# Editing a nanobody against muconolactone Delta-isomerase

The surface of muconolactone Delta-isomerase that this nanobody covers spans two loops and the helix and strand beside them, mixing charged side chains with hydrophobic ones. All structures and binding effects described here are computed, and none has been measured at the bench.

Target sequence: MREFLVEITTTIPEGTTDDEVDRRRAAEAVRARELAAAGHLVRLWRPVGELRSIGVWRATDDNELHEKVLGTLPLRPWMTLTVTPLEAHPNDPGRTGATS

Starting nanobody: QVQLVESGGGLVQAGGSLRLSCAASGFTHRIQAWAWFRRAPGKEREFVAAIERLFGSKYYADSVKGRFTISRDHAKNTVSLQMNSLRPEDTAVYYCAADTKPTTRLLRASSYDYWGQGTRVTVSA

In silico complex, binder last:
């Protein structure tokens, strides 16, 4: 699979009830756990004191990432995304058998 | 028209507790984040606590972690700050702040467009 840096900002639409926010939040947590178990969501962070998320995601290509991974998140309609495809850096300590 | 009104301040002995409340009225947009800031005499305003709507995430200044608890009641459009184990250095005017934008920086005073007039808390030794 390929790796992607995905940055997400989530905006609750005007008129959204607190019950709908609670429902989507709960469903989001469930779906995120499923995607992690399937190997799609690897890591997810927030900058300190910020609501946006920064994560490492895996998919076979851009189309799978957008349509079958990110597109299945219950909060997706509220999200603005920035996706950066990633490749291994020569000095990445996670490279198989490689050390400098 | 848009108004944040703090209440619950007062004089308390060190080790005591106070509960601050902040009532919001006149807002035409839903509040996305609430915060408490404080200003001690001769000092700059500092962050105390925040809570946000989407995930219910809570944030605290290191100096108050474990002693203060922020909570909100969306039905009453209020936010509260439970302050336990108060110390003389907690003496300050406490301000409620609110943000109706999709806020990205909850710990910064500049993120909040709406402010209360403040409630004074004095903690005696």

Numbering runs sequentially along each chain, without an antibody scheme. At the start, CDR1 meets target Glu14 and Asp18, CDR2 covers a hydrophobic patch around target Ile12 and Leu75, and CDR3 follows target Gly49 to Leu51. Each mutant is made from, and compared with, the best design so far, called the incumbent.

1. What do p.Glu52Asp, p.Phe55Tyr, p.Pro102Ala and p.Leu107Phe do together? The old residues rest, respectively, on the target's Leu51, its Arg25 and Leu75, its Thr11 and its Gly49. Predicted affinity rises, and this mutant becomes the incumbent. Phe107 reaches target Val48, Tyr55 leaves target Leu75, and binder Gln32 gains a hydrogen bond to the target's Ile12 backbone. Binder Arg30 trades its salt bridge with target Asp18 for contact with target Glu14. Broader packing by Phe107 may help, but no edit is isolated.

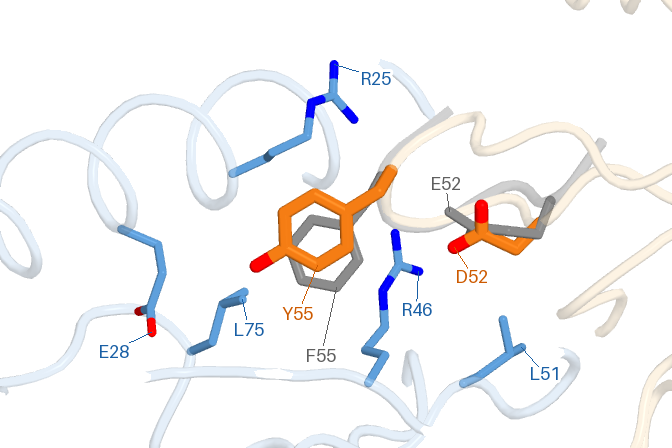
Edits p.Phe55Tyr and p.Glu52Asp, with old side chains gray, new ones orange, and target residues including Arg25, Arg46 and Leu51 blue. Throughout, dashed lines are the polar contacts of just the one model drawn; the text follows the consensus of the predictions, so the two can differ.

2. How does the binder fare with p.Asp52Asn, p.Tyr59Asn, p.Thr104Gln and p.Leu106Ile? Asp52 touches target Leu51, Tyr59 hydrogen-bonds to target Arg46, and Thr104 and Leu106 pair backbone to backbone with target Leu51 and Gly49. The mutant is predicted to bind worse and is dropped. The backbone pairing survives, but Asn59 falls short of the target and binder Gln32 loses its hydrogen bond. Those losses may outweigh Gln104's new contact with target Thr9.

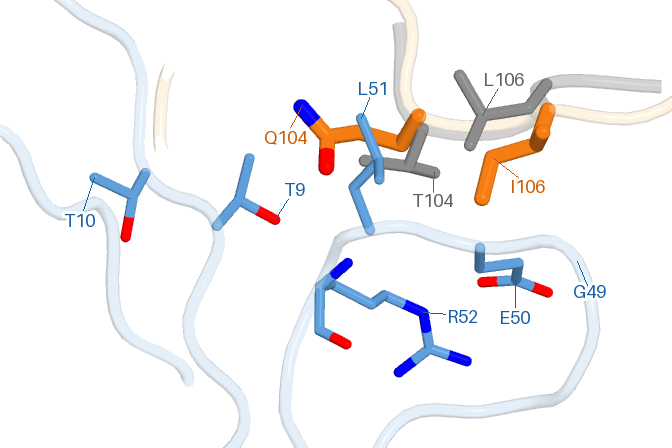
Edits p.Thr104Gln and p.Leu106Ile beside target Thr9, Gly49, Glu50 and Leu51.

3. What follows from p.His29Ser alone? His29, in CDR1, lies against target Gly15. The modelled interface improves, making this the incumbent. Ser29 keeps that contact and hydrogen-bonds to the same glycine's backbone, while binder Gln32 settles against target Thr11. A compact side chain probably lets CDR1 fit this loop more closely than a ring does.

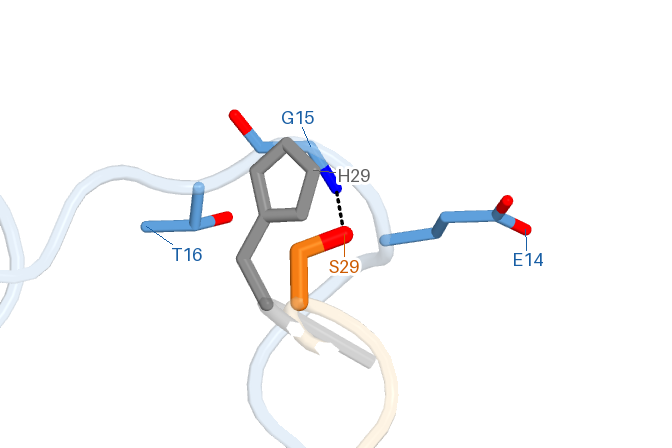
Edit p.His29Ser beside target Glu14, Gly15 and Thr16.

4. Do p.Ala109Pro and p.Ser110Glu alter the picture? Neither original CDR3 residue has a lasting contact with the target. The pair is predicted to be tolerated, and the incumbent stays. Binder Thr104 stops packing against target Leu51, but the new side chains remain outside the interface, which probably explains the lack of effect.

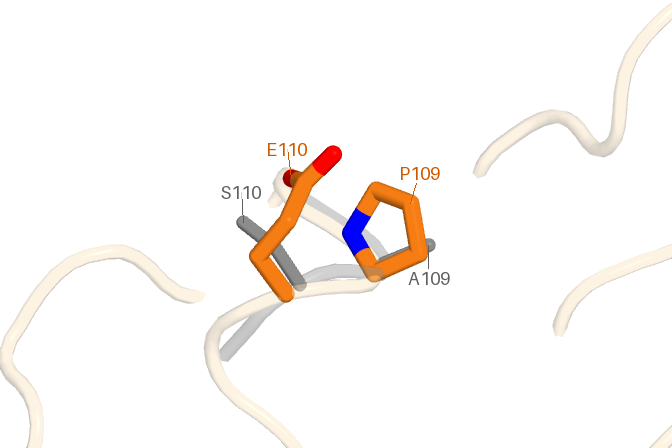
Edits p.Ala109Pro and p.Ser110Glu, with no target residue near enough to draw.

5. What comes of p.Arg53Phe, p.Ala102Val, p.Thr104Ile and p.Leu106Pro? Arg53 lies on target Ile12, hydrogen-bonds to the target's Thr16 backbone and forms a salt bridge with target Asp18. Ala102 touches target Thr11, while Thr104 and Leu106 hold the target's Gly49 to Leu51 backbone. Predicted affinity falls steeply, and the edits are discarded. No reliable bound arrangement emerges. Phenylalanine cannot replace arginine's polar bonds, and proline lacks a backbone NH, so either could contribute.

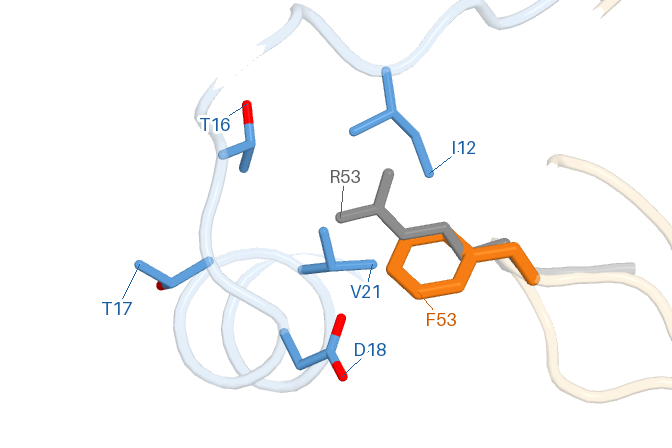
Edit p.Arg53Phe beside target Ile12, Thr16 and Asp18.

6. Where do p.Arg30Ser, p.Asp52Glu, p.Asp99Leu and p.Thr103Val lead? Arg30 touches target Glu14, and Asp52 both touches target Leu51 and forms a salt bridge with target Arg46. Asp99 and Thr103 have no steady target partner. Predicted affinity is about level, so the incumbent remains. Glu52 keeps both interactions, suggesting that either acid serves. Ser30 and Val103 only graze the target, and binder His74 leaves target Asp18.

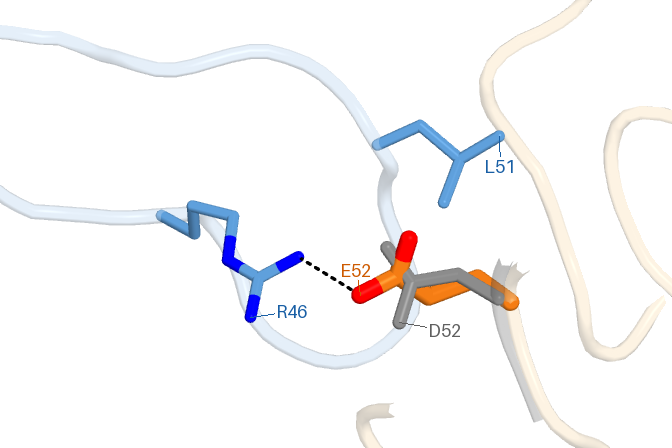
Edit p.Asp52Glu beside target Arg46 and Leu51.

7. What about p.Arg30Ser with p.Thr103Lys? Arg30 leans on target Glu14, whereas Thr103 makes no persistent contact. The mutant is neither superior nor inferior by the score and is not kept. Ser30 still meets target Glu14 and Lys103 finds no partner, so positive charge seems to matter little at either position.

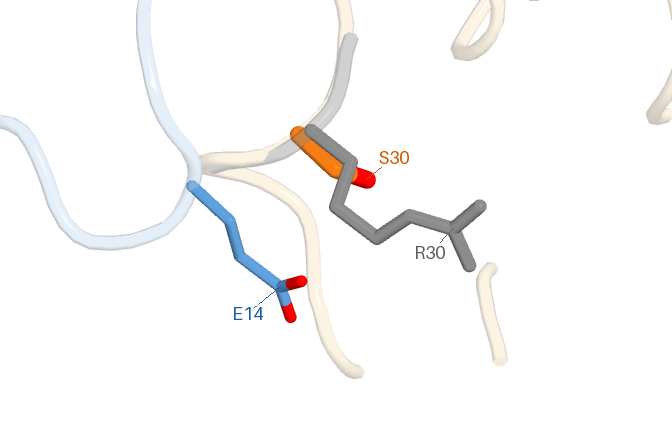
Edit p.Arg30Ser beside target Glu14.

8. How does the interface respond to p.Gln32Phe and p.Leu54Trp? Gln32 covers target Thr11 and Ile12, bonding to the latter's backbone. Leu54 sits among target Thr10, Ile12 and Leu75, its backbone bonded to target Arg25. The pair is predicted to be severely damaging, and the incumbent stands. The mutant cannot be placed on the target with confidence. Phenylalanine lacks glutamine's hydrogen-bonding amide, and tryptophan may overfill the leucine's niche, but their effects cannot be separated.

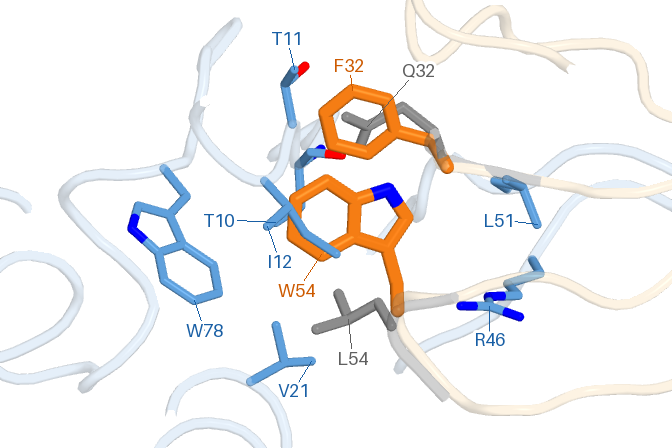
Edits p.Leu54Trp and p.Gln32Phe, laid onto the incumbent's pose, near target Thr10, Thr11, Ile12 and Trp78.

9. What is the effect of p.Tyr55Trp, p.Lys58Thr, p.Thr104Gly and p.Arg105Pro? Tyr55 rests on target Arg25, Lys58 has no steady contact, Thr104 holds target Leu51, and Arg105 forms a salt bridge with target Glu50. The mutant is predicted to bind about as well as the incumbent, which stays. Trp55 adds contact with target Leu75, but Gly104 loses the backbone bond, and the salt bridges from binder positions 52 and 105 disappear. New packing may offset the polar losses.

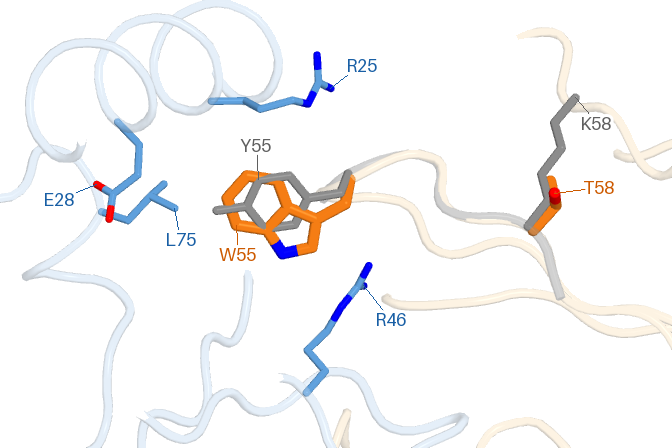
Edits p.Tyr55Trp and p.Lys58Thr with target Arg25, Arg46 and Leu75.

10. How do p.Gln32Leu, p.Arg53Ile, p.Tyr55Trp and p.Thr104Arg compare? Gln32 and Arg53 engage the target between Thr11 and Asp18, Tyr55 meets target Arg25, and Thr104 meets target Leu51. The modelled interface deteriorates sharply, so nothing carries forward. Leu32 and Ile53 lose their predecessors' polar bonds, and binder Ser29 leaves target Gly15. Binder Arg30 takes over Arg53's partners, and Trp55 and Arg104 add contacts, apparently without making up for the disruption.

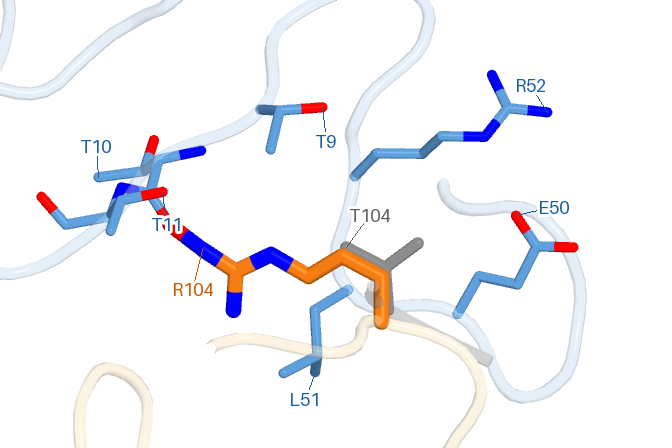
Edit p.Thr104Arg beside target Thr9, Thr10 and Leu51.

11. What does p.Ser29Tyr do by itself? Ser29 touches target Gly15 and bonds to its backbone. This mutant is inferior by the score and is set aside. Tyr29 lies across target Gly15 and Thr17 without that bond, and binder Gln32, Asp52 and Thr104 each lose an interaction. The bulky ring probably nudges the nanobody out of its close fit.

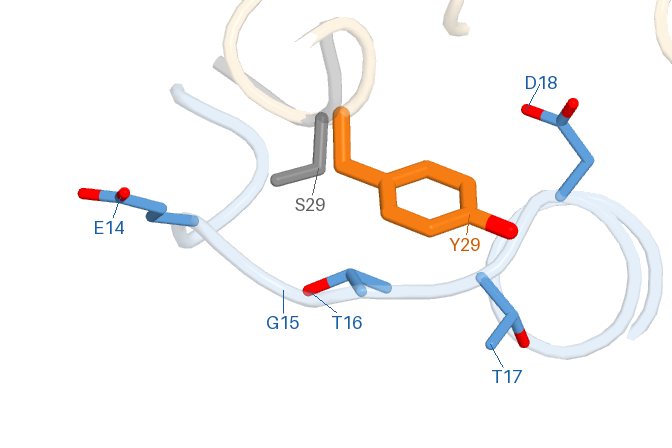
Edit p.Ser29Tyr beside target Glu14 through Asp18.

12. What happens with p.Ser29Asn and p.Arg30Ser? The old residues meet target Gly15 and Glu14, respectively. Predicted affinity hardly moves, and the incumbent is retained. Ser30 still touches target Glu14, while Asn29 rests on target Gly15 and Thr16 without serine's hydrogen bond. Modest size therefore seems more important at position 29 than that particular bond.

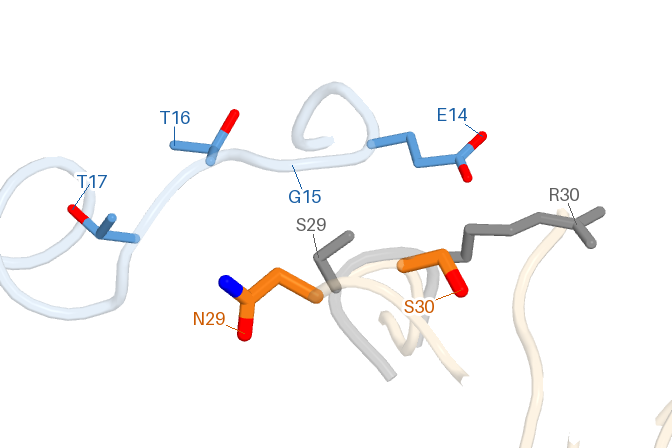
Edits p.Ser29Asn and p.Arg30Ser beside target Glu14 through Thr17.

13. How do p.Tyr55Asp and p.Thr104Arg play out? Tyr55 lies against target Arg25, and Thr104 pairs with target Leu51. Predicted affinity falls, leaving the incumbent in place. Asp55 forms a salt bridge with target Arg46 as binder Asp52 loses its own. Arg104 keeps the backbone bond, hydrogen-bonds to target Thr9 and touches target Arg52. Losing the aromatic ring or bringing two arginines together could be responsible.

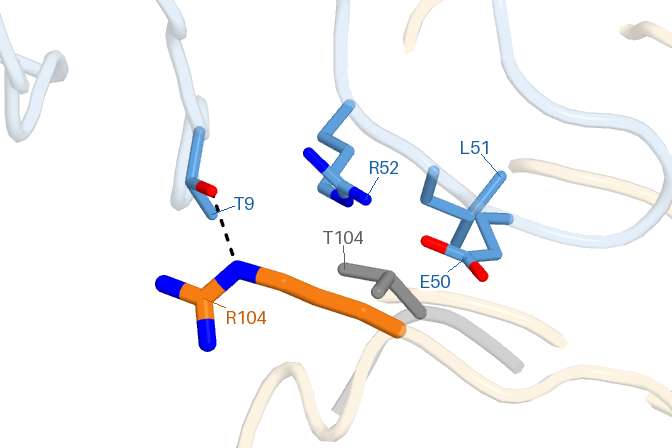
Edit p.Thr104Arg beside target Thr9, Leu51 and Arg52.

14. What if p.Tyr55Phe and p.Ala102Pro restore two starting residues? Tyr55 touches target Arg25, and Ala102 touches target Thr11. The modelled interface is essentially unchanged, as is the choice of incumbent. Both contacts persist, which suggests that the tyrosine hydroxyl is dispensable and that mutant 1 owed more to its other edits.

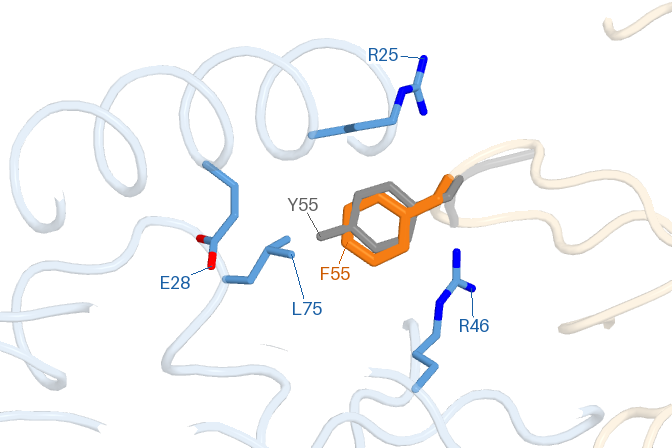
Edit p.Tyr55Phe with target Arg25, Glu28, Arg46 and Leu75.

15. What results from p.Ser29Asn, p.Gln32Arg, p.Ala102Pro and p.Thr103Ile? Ser29 and Gln32 bond to the target backbone at Gly15 and Ile12, Ala102 touches target Thr11, and Thr103 has no regular partner. The mutant is predicted to bind far worse and is dropped. Arg32 keeps its backbone bond but stops packing against target Ile12, and Asn29 lacks serine's bond. Ile103 meets target Leu51 as binder Thr104 loses its bond there. Since Asn29 and Pro102 were tolerated earlier, crowding by Arg32 or Ile103 is the likelier cause.

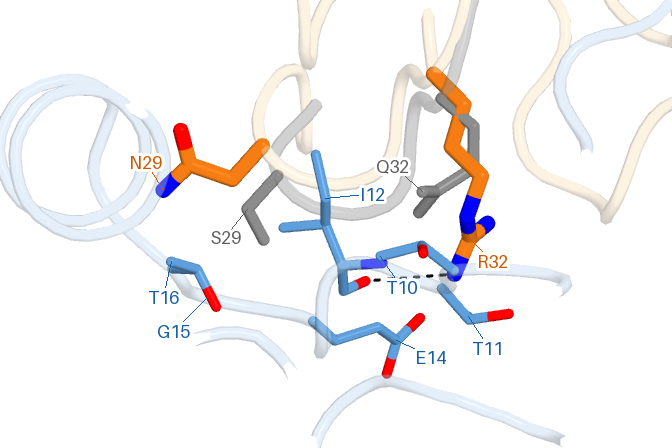
Edits p.Gln32Arg and p.Ser29Asn beside target Thr11, Ile12 and Gly15.

16. How does p.Ser29Tyr behave alongside p.Tyr55Gly? Ser29 bonds to target Gly15, and Tyr55 covers target Arg25. The combination is far inferior by the score, and the incumbent holds. Modelling yields no trustworthy complex. Because Tyr29 alone costs less, removing the ring at position 55 probably adds harm, through lost packing or a looser CDR2.

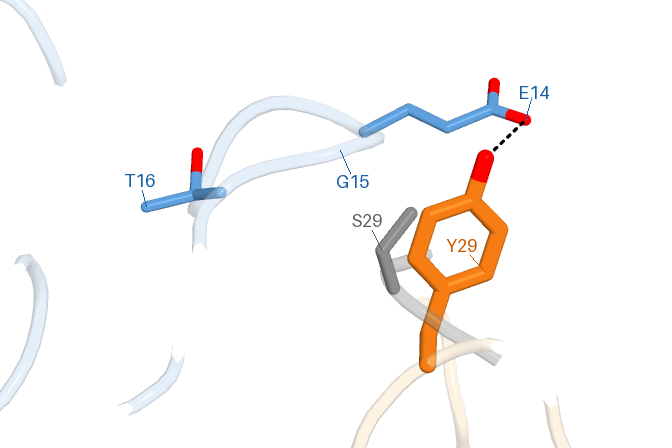
Edit p.Ser29Tyr beside target Glu14, Gly15 and Thr16.

17. What do p.Asp99Leu and p.Thr104Gly bring to CDR3? Asp99 has no steady target contact, while Thr104 touches target Leu51 and bonds to its backbone. The pair is predicted to be advantageous and is carried forward. Leu99 only brushes target Leu51, Gly104 gives up the bond and skims target Gly49 and Glu50, and binder Phe107 again meets target Val48. These contacts do not readily explain the gain. Each edit appeared earlier in a neutral combination, so neither earns the credit alone.

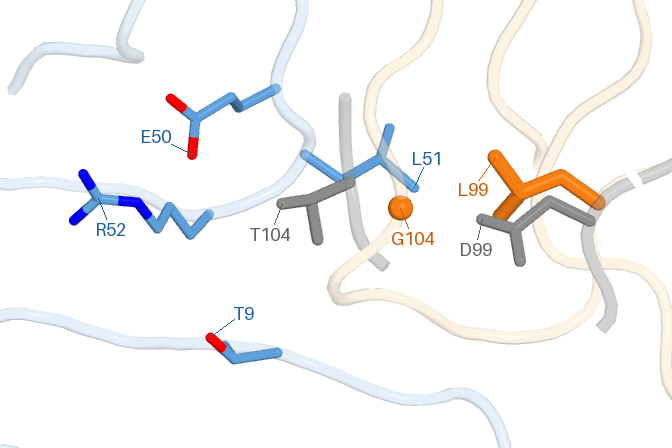
Edits p.Thr104Gly and p.Asp99Leu with target Thr9, Glu50, Leu51 and Arg52.

Mutant 17 is the best design overall, with a confidently modelled interface, and is predicted to bind far better than the start. It carries p.His29Ser, p.Glu52Asp, p.Phe55Tyr, p.Asp99Leu, p.Pro102Ala, p.Thr104Gly and p.Leu107Phe.

Final sequence: QVQLVESGGGLVQAGGSLRLSCAASGFTSRIQAWAWFRRAPGKEREFVAAIDRLYGSKYYADSVKGRFTISRDHAKNTVSLQMNSLRPEDTAVYYCAALTKATGRLFRASSYDYWGQGTRVTVSA

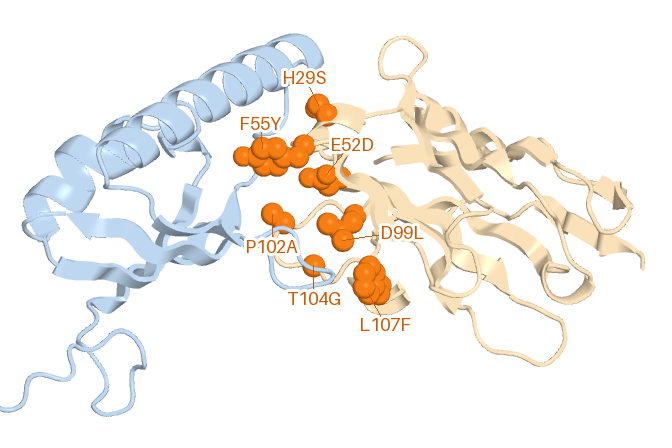
The whole final complex, with the target pale blue, the binder pale orange and side chains that differ from the start as orange spheres.

Along the target's Thr11 to Asp18 stretch, the predictions favor a compact polar residue at binder position 29, with Gln32 and Arg53 bonding to target backbone and Arg53 pairing with target Asp18. Elsewhere in CDR2, they favor Leu54 in the hydrophobic patch, an aromatic ring at 55 against target Arg25, and both Tyr59 and an acid at 52 facing target Arg46. In CDR3, the preferred design has Leu106 pairing with the target's Gly49 backbone, Phe107 over target Val48, and Leu99 together with Gly104. Binder positions 30, 109 and 110 appear permissive.

The predictions argue against a bulky ring at binder position 29 and against stripping the ring from 55. They also favor leaving Gln32, Arg53 and Leu54 alone: every mutant that replaces one of them is predicted to bind far worse, although each of those replacements comes with other edits.